Client: Which surface of the target does the binder cover? The target is a TIGR02453 family protein from Lachnospiraceae, and the design is a 76-residue minibinder.

Target: MFKDATTMIRDYIFKNGKEWENIIHEPEFGKYFTVQGTALKNVPAGYEKEHPQGEYLKFKSWYLEYPIRDEELADAGAFVVKAAELFRIMKPFNDYLNKALAGFQMPVR

Starting design: QAELLRDLEKFYKKVLKRINKPDDDITILDMMEYKGALLYIVRRLDGGKVSYSLRFAITKERLEAEAALAAAAEAE

Predicted complex (target, then binder):
């Protein structure tokens, strides 16, 4: 079966929910980030409606959001330091999604 | 590391050039990639108040962000 990136990520979260929970509920991660994404109304067919990760199984995309403060945006040094810190903190989430997408190839057209 | 910091400085300069353009309720101002993660900054206008967020994405959001920037660059 041909799968797109969204389906691959959803399947991986479904099968690897413990690691997902550990990552998104890690205190330093949760201090800065919320997990966001456009959500479907219902969990897609083939998944349990009451799966522990059901909220995230509804997503059509998965991204992290950090509301940047005015003083962080106004100063180049503050911005760069904060963004670099965020790259460090998001790494486990990025690694998880990269594992979910092992073998994915972007459509040419 | 030094590569990341240089890339972030370049990103910040591009973002500053875009901050004052008029926009919809939500607008991607610019984006950068580092080691398979896409960082982009979003401006949101909510009840007249402007706010900014950094977002990190890896897959579908990256495609959507690149398409939005390409469309904005080619608007005439």
């Amino acid at each position: 079966m041909f799968k797109d990136a969204t389906t691959m990520i959803r399947d991986y979260i479904f099968k690897n929910g413990k690691e997902w929970e550990n990552i998104i509920h890690e205190p330093e991660f949760g201090k800065y980030f919320t997990v966001q994404g456009t959500a479907l109304k219902n969990v897609p067919a083939g998944y349990e409606k009451e799966h522990p990760q059901g909220e995230y199984l509804k997503f059509k995309s998965w991204y992290l959001e950090y509301p940047i403060r005015d003083e962080e945006l106004a100063d180049a040094g503050a911005f760069v330091v904060k963004a670099a810190e965020l790259f460090r903190i998001m790494k486990p989430f990025n690694d998880y999604l990269n594992k979910a997408l092992a073998g994915f190839q972007m459509p040419v057209r | 590391q030094a590569e990341l910091l240089r890339d972030l400085e370049k990103f910040y300069k591009k973002v500053l050039k875009r901050i004052n353009k008029p926009d919809d309720d939500i607008t991607i101002l610019d984006m950068m990639e580092y080691k398979g993660a896409l960082l982009y900054i979003v401006r949101r206008l909510d009840g007249g108040k402007v706010s900014y967020s950094l977002r990190f994405a890896i897959t579908k959001e990256r495609l959507e962000a690149e398409a939005a920037l390409a469309a904005a660059a080619e608007a005439e």

Consultant: It covers an exposed strand and the largely hydrophobic helical surface beside it. The binder's third strand pairs with that target strand, while its first helix lies against the neighboring side chains. All structures and outcomes here come from computational prediction, with nothing measured.

Client: True or false: giving the binder glutamine in place of Ser53, arginine in place of Phe56 and histidine in place of Glu61 strengthens binding.

Consultant: False; predicted binding gets far weaker. Originally, Ser53 hydrogen-bonds to target Glu65, and Phe56 sits among target Phe33, Leu86, Phe87 and Met90. The candidate has no reliable pose. A charge in that oily pocket is a plausible cause, though it isn't isolated.

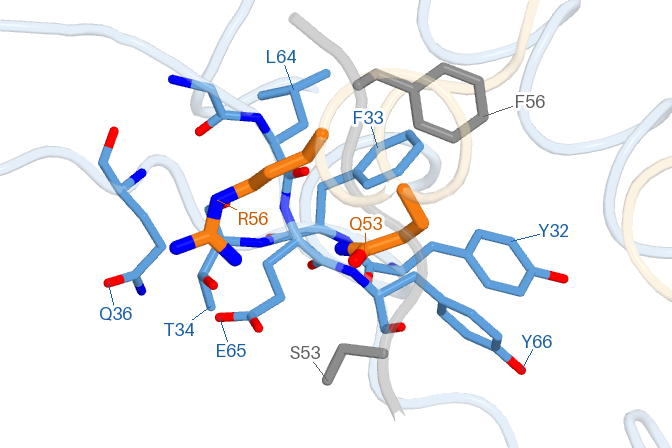
Arginine in place of Phe56 and glutamine in place of Ser53, overlaid on the earlier pose near target Phe33 and Glu65, with old side chains gray, new ones orange and target residues blue. Each close-up shows one of several predicted models, with close polar atoms joined by dashes; a bond that most other predictions lack is treated as absent in the text.

Client: Verdict on tyrosine in place of Phe11, valine in place of Ala37, glutamate in place of Leu54 and proline in place of Glu61?

Consultant: Highly detrimental, as modelled. Position 54, on the third strand, keeps its backbone bond to target Tyr66 but loses target Phe79, and the pose shifts. Burying a carboxylate is probably costly, and proline may also disturb the binder's second helix.

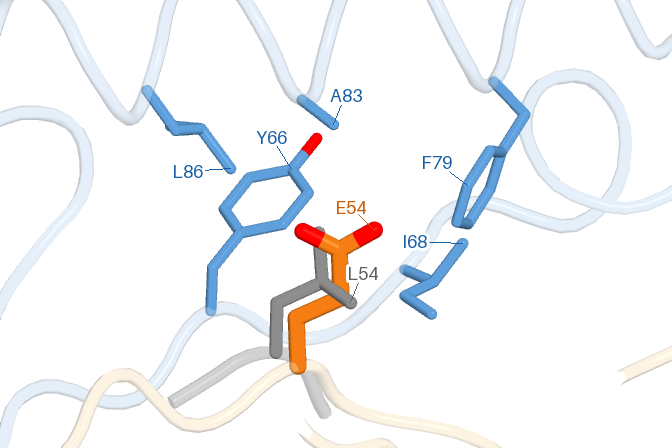
Glutamate in place of Leu54, beside target Tyr66, Ile68 and Phe79.

Client: Does binding improve with glutamate in place of both Lys49 and Leu63, and aspartate in place of Ile58?

Consultant: No, predicted binding is on a par with the start. Positions 49 and 63 have no steady target contact either way. Aspartate trades Ile58's packing against target Leu97 for glancing contacts that include target Asn94 and Asn98, whose polarity may make it tolerable.

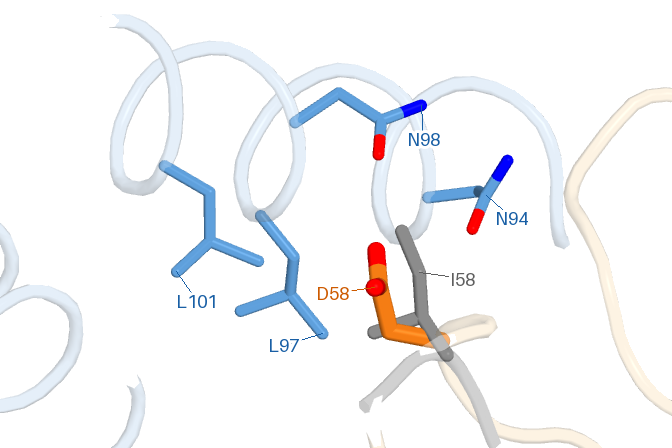
Aspartate in place of Ile58, near target Asn94, Leu97 and Asn98.

Client: Is the target held more firmly with phenylalanine in place of Leu8, alanine in place of Ile19, aspartate in place of Tyr40 and tyrosine in place of Phe56?

Consultant: No, less firmly, by prediction. Tyr56 hydrogen-bonds to target Asn94 but gives up target Phe33, Leu86 and Phe87, and Ala19 no longer reaches target Leu73. The pose shifts, and the new contacts apparently don't repay the lost packing.

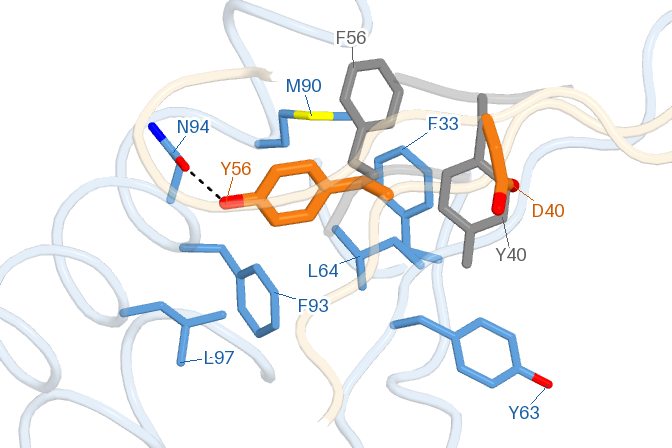
Tyrosine in place of Phe56 and aspartate in place of Tyr40, with target Tyr63, Met90 and Asn94.

Client: Tell me what isoleucine in place of Leu39 and serine in place of Lys60 do to affinity.

Consultant: They raise predicted affinity, and both carry forward. Position 39, on the second strand, still rests against target Phe87, while Ser60 only grazes the target. Elsewhere, binder Gly36 gains backbone hydrogen bonds to target Asn94 and Asn98, and binder Ile41 meets target Ile68. The benefit may therefore be indirect.

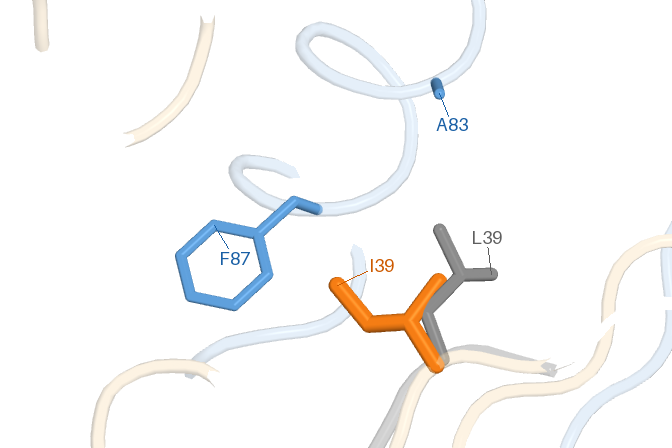
Isoleucine in place of Leu39, beside target Ala83 and Phe87.

Client: How does a candidate with glutamate in place of Leu5, glutamine in place of Leu16 and glycine in place of Ile58 stack up against the best design so far?

Consultant: Behind it in predicted binding. Glu5 keeps contact with target Val80, and Gln16 bonds to the backbone of target Leu73. Glycine, however, loses Ile58's packing against target Leu97 and Leu101, and its flexibility may loosen the third strand.

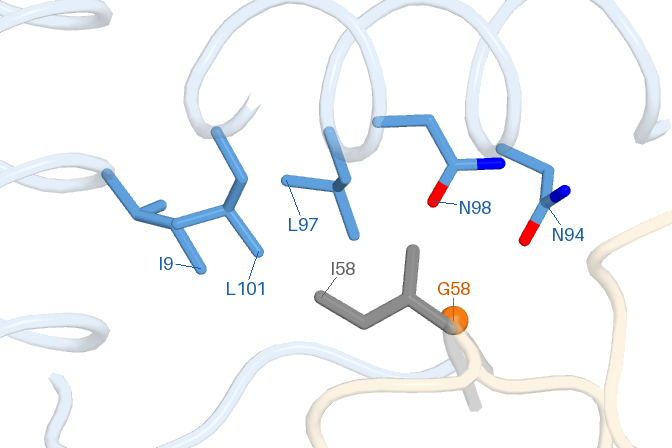
Glycine in place of Ile58, near target Leu97 and Leu101.

Client: True or false: binding strengthens with methionine in place of both Leu5 and Tyr52, asparagine in place of Ser53 and leucine in place of Arg55.

Consultant: False; computed binding is far weaker, with no dependable pose. Beforehand, Tyr52 lies against target Ile68 and Leu73, while Ser53 and Arg55 both engage target Glu65. Leucine cannot form arginine's salt bridge, but any of these swaps could contribute.

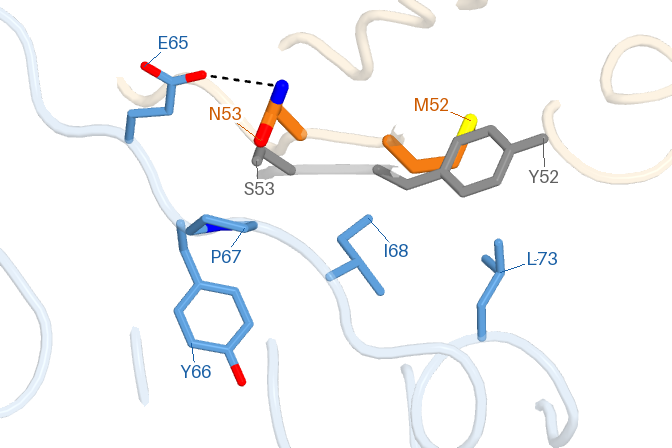
Methionine in place of Tyr52 and asparagine in place of Ser53, with target Glu65, Ile68 and Leu73.

Client: Verdict on isoleucine in place of Leu45, glycine in place of Ile58 and alanine in place of Leu69?

Consultant: Detrimental, in the prediction. Positions 45 and 69 make no steady target contact, while glycine again gives up target Leu97 and Leu101. Binder Gly36 also loses its bond to target Asn98. Two setbacks sharing Gly58 make it the likely cause.

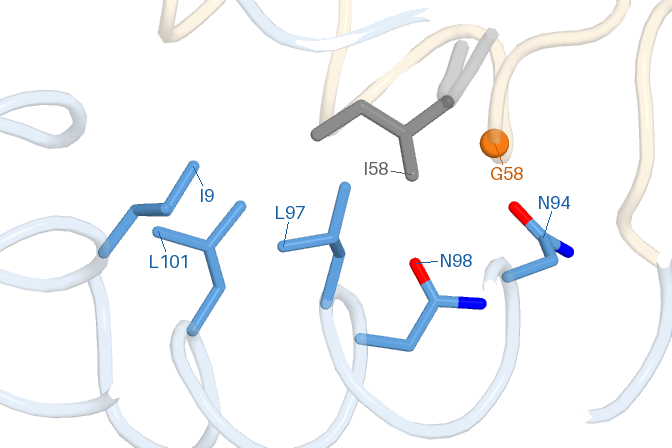
Glycine in place of Ile58, with target Asn94, Leu97, Asn98 and Leu101.

Client: Compared with the best design so far, does glutamate in place of both Arg44 and Leu54 improve binding?

Consultant: No, predicted binding declines sharply, and the pose is uncertain. Arg44 normally forms a salt bridge with target Glu65, and Leu54 nestles among target Ile68, Phe79 and Ala83. The swaps probably combine charge repulsion with an acid in a hydrophobic site.

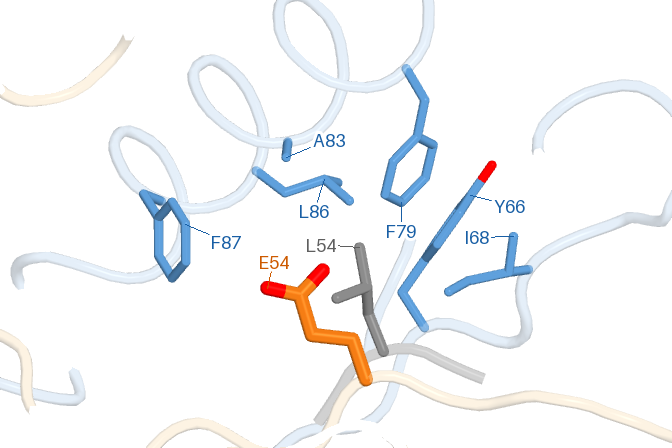
Glutamate in place of Leu54, near target Ile68, Phe79 and Ala83.

Client: I'm curious whether phenylalanine in place of Leu5, valine in place of Tyr52 and alanine in place of Leu54 hold the target more firmly.

Consultant: No, far less firmly, as modelled, and no trustworthy pose emerges. Tyr52 and Leu54 together cover target Ile68, Leu73 and Phe79. Smaller side chains would leave that patch underfilled, which suggests that strand pairing needs hydrophobic bulk behind it.

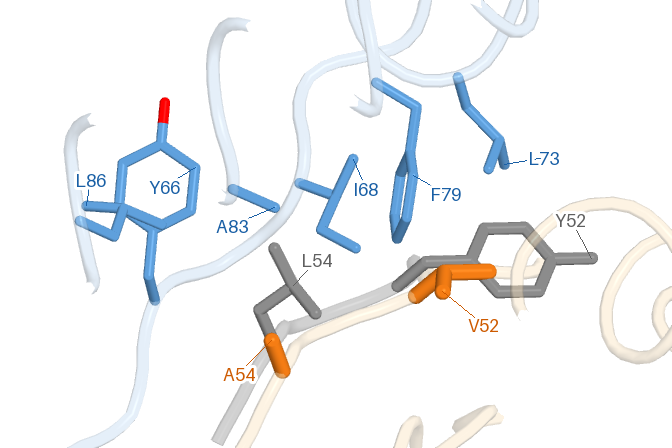
Alanine in place of Leu54 and valine in place of Tyr52, with target Ile68, Leu73 and Phe79.

Client: Tell me what glutamate in place of both Gln1 and Val42, with leucine in place of Phe56, does to affinity.

Consultant: It greatly lowers expected affinity. Leu56 keeps the backbone bond to target Leu64 but loses target Phe33, Leu86 and Phe87, so hydrophobicity alone seems insufficient. Glu42 also puts a like charge near target Glu65, and binder Arg44's salt bridge disappears.

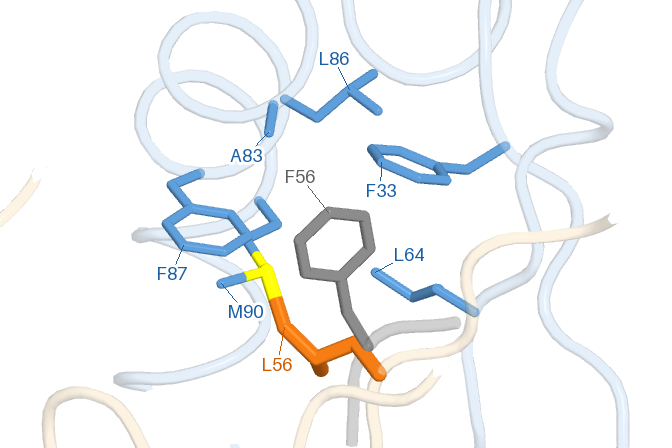
Leucine in place of Phe56, among target Phe33, Leu86, Phe87 and Met90.

Client: How does the candidate with aspartate in place of Gln1 and methionine in place of Leu4 stack up?

Consultant: Behind the best design so far, by prediction. Met4 touches target Ala84 and Phe87 just as leucine does, and position 1 loses only a faint contact with target Arg88. The contacts don't explain the decline.

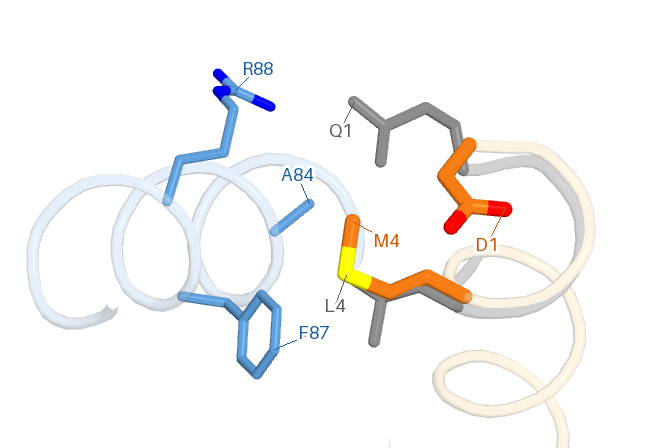
Methionine in place of Leu4 and aspartate in place of Gln1, near target Ala84, Phe87 and Arg88.

Client: True or false: valine in place of Phe11, tryptophan in place of Tyr12, threonine in place of Ala37 and methionine in place of Ile58 strengthen binding.

Consultant: False; modelled binding gets much weaker. On the first helix, Val11 falls short of target Phe79, and Trp12 lacks tyrosine's hydrogen bonds to the backbone of target Leu73 and Ala74. Thr37 gains a bond to target Asn94, but binder Gly36 loses its bonds. The damage may be shared.

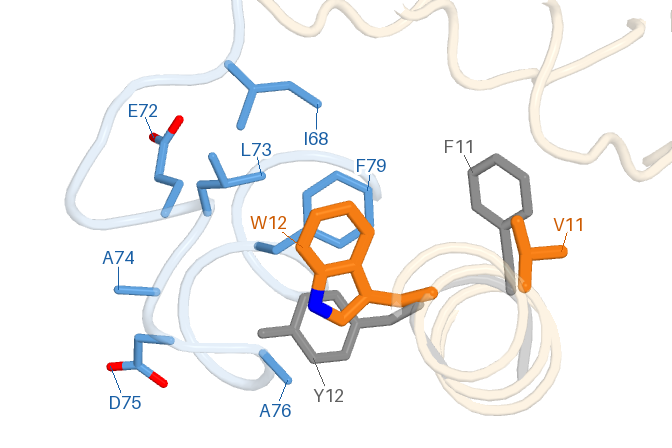
Tryptophan in place of Tyr12 and valine in place of Phe11, with target Leu73, Ala74 and Phe79.

Client: Verdict on phenylalanine in place of both Tyr12 and Arg55, and tyrosine in place of Phe56?

Consultant: Strongly detrimental to predicted binding, leaving no credible pose. The swaps remove Tyr12's hydrogen-bonding hydroxyl and the charge that pairs with target Glu65, and add a hydroxyl where Phe56 fills a nonpolar pocket. Each could plausibly hurt.

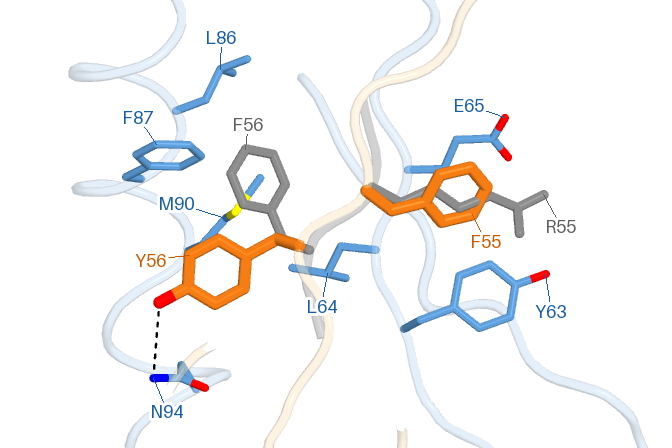
Tyrosine in place of Phe56 and phenylalanine in place of Arg55, near target Tyr63, Glu65 and Met90.

Client: Does binding improve with glutamine in place of Leu16, serine in place of Pro22, valine in place of Ile41 and leucine in place of Ala68?

Consultant: Yes, predicted binding improves, and all four carry forward. Gln16 adds a hydrogen bond to the backbone of target Leu73, Val41 meets target Phe79 as well as Ile68, and Leu68, on the second helix, reaches target Thr38. Ser22 makes no steady contact. The gains may add up, but none is isolated.

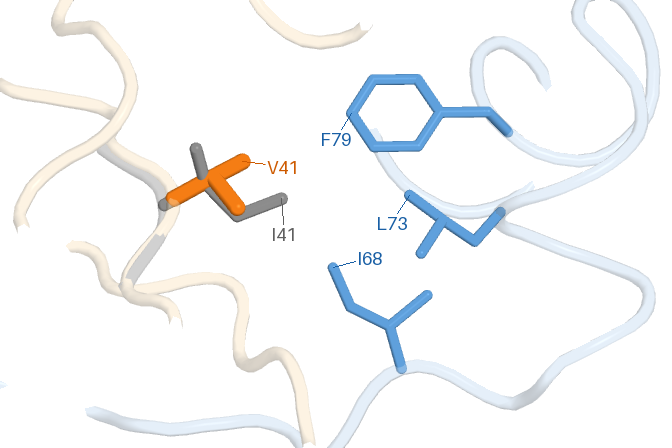
Valine in place of Ile41, beside target Ile68, Leu73 and Phe79.

Client: Is the target bound more firmly with serine in place of Gln1, glutamate in place of Leu5 and glutamine in place of Lys35?

Consultant: Yes, more firmly, as computed, so these are kept too. Glu5 still lies against target Val80, now joined by binder Glu9. Gln35, in a loop, brushes target Lys91, so removing lysine might ease repulsion. These modest contact changes don't establish a cause.

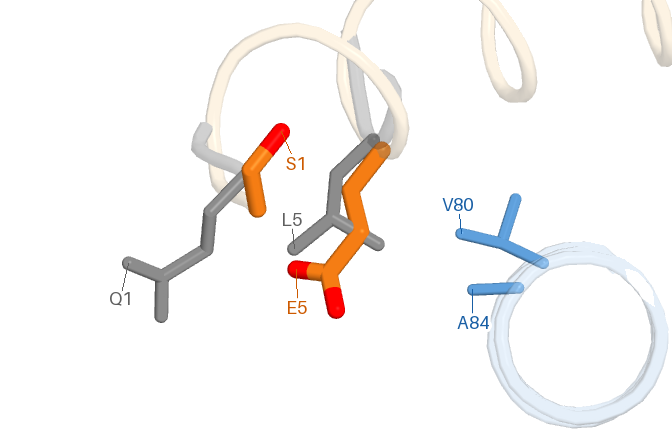
Glutamate in place of Leu5 and serine in place of Gln1, with target Val80 and Ala84.

Client: Tell me what serine in place of Asp23, glutamine in place of Met31 and alanine in place of Leu69 do to affinity.

Consultant: They leave predicted affinity about the same and aren't kept. None of these positions steadily touches the target, before or after. Binder Gly36 loses its hydrogen bonds while binder Gln35 gains a backbone bond to target Asn94, among changes that may roughly cancel.

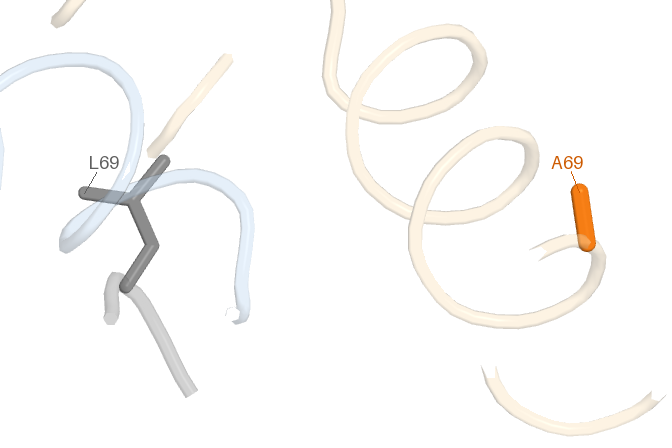
Alanine in place of Leu69, with the old binder overlaid on the new pose and no target residue close enough to draw.

Client: Which design is best overall?

Consultant: The one carrying Ser1, Glu5, Gln16, Ser22, Gln35, Ile39, Val41, Ser60 and Leu68. Its predicted binding is far better than the start's, and its interface is confidently modelled.

Final design: SAELERDLEKFYKKVQKRINKSDDDITILDMMEYQGALIYVVRRLDGGKVSYSLRFAITSERLEAEALLAAAAEAE

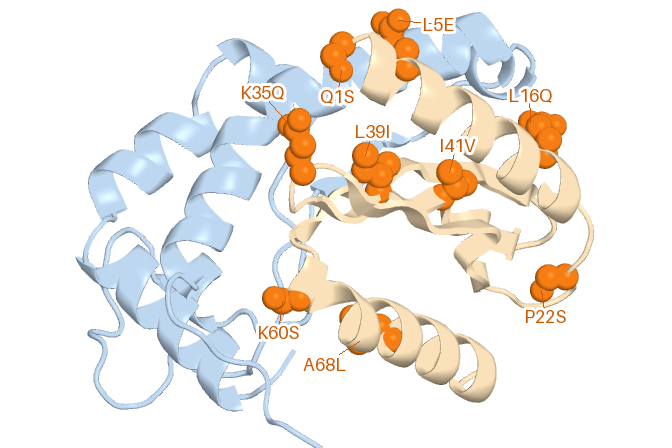
The final complex, with the target pale blue, the binder pale orange and side chains that differ from the start as orange spheres.

Client: What does this target want from a binder?

Consultant: The predictions favor a strand that pairs with target Leu64, Tyr66 and Ile68 and fills the adjacent hydrophobic surface, using binder Tyr52, Leu54 and Phe56. Around target Glu65, they favor positive or hydrogen-bonding partners: binder Arg44, Arg55 and Ser53.

On the binder's first helix, they favor nonpolar packing from Leu4, Leu8, Phe11 and Ile19, with Tyr12 and Gln16 bonding to the target's backbone. Compact hydrophobic side chains suit binder positions 39 and 41, while positions 5 and 58 can tolerate an acid.

Because the swaps come in groups, individual preferences remain inferences. Still, the predictions argue against charged or smaller side chains at binder positions 54 and 56, tyrosine at 56, glycine at 58, acids near target Glu65, and losing the hydroxyl of binder Tyr12. They favor keeping the paired strand intact and refining the positions around it.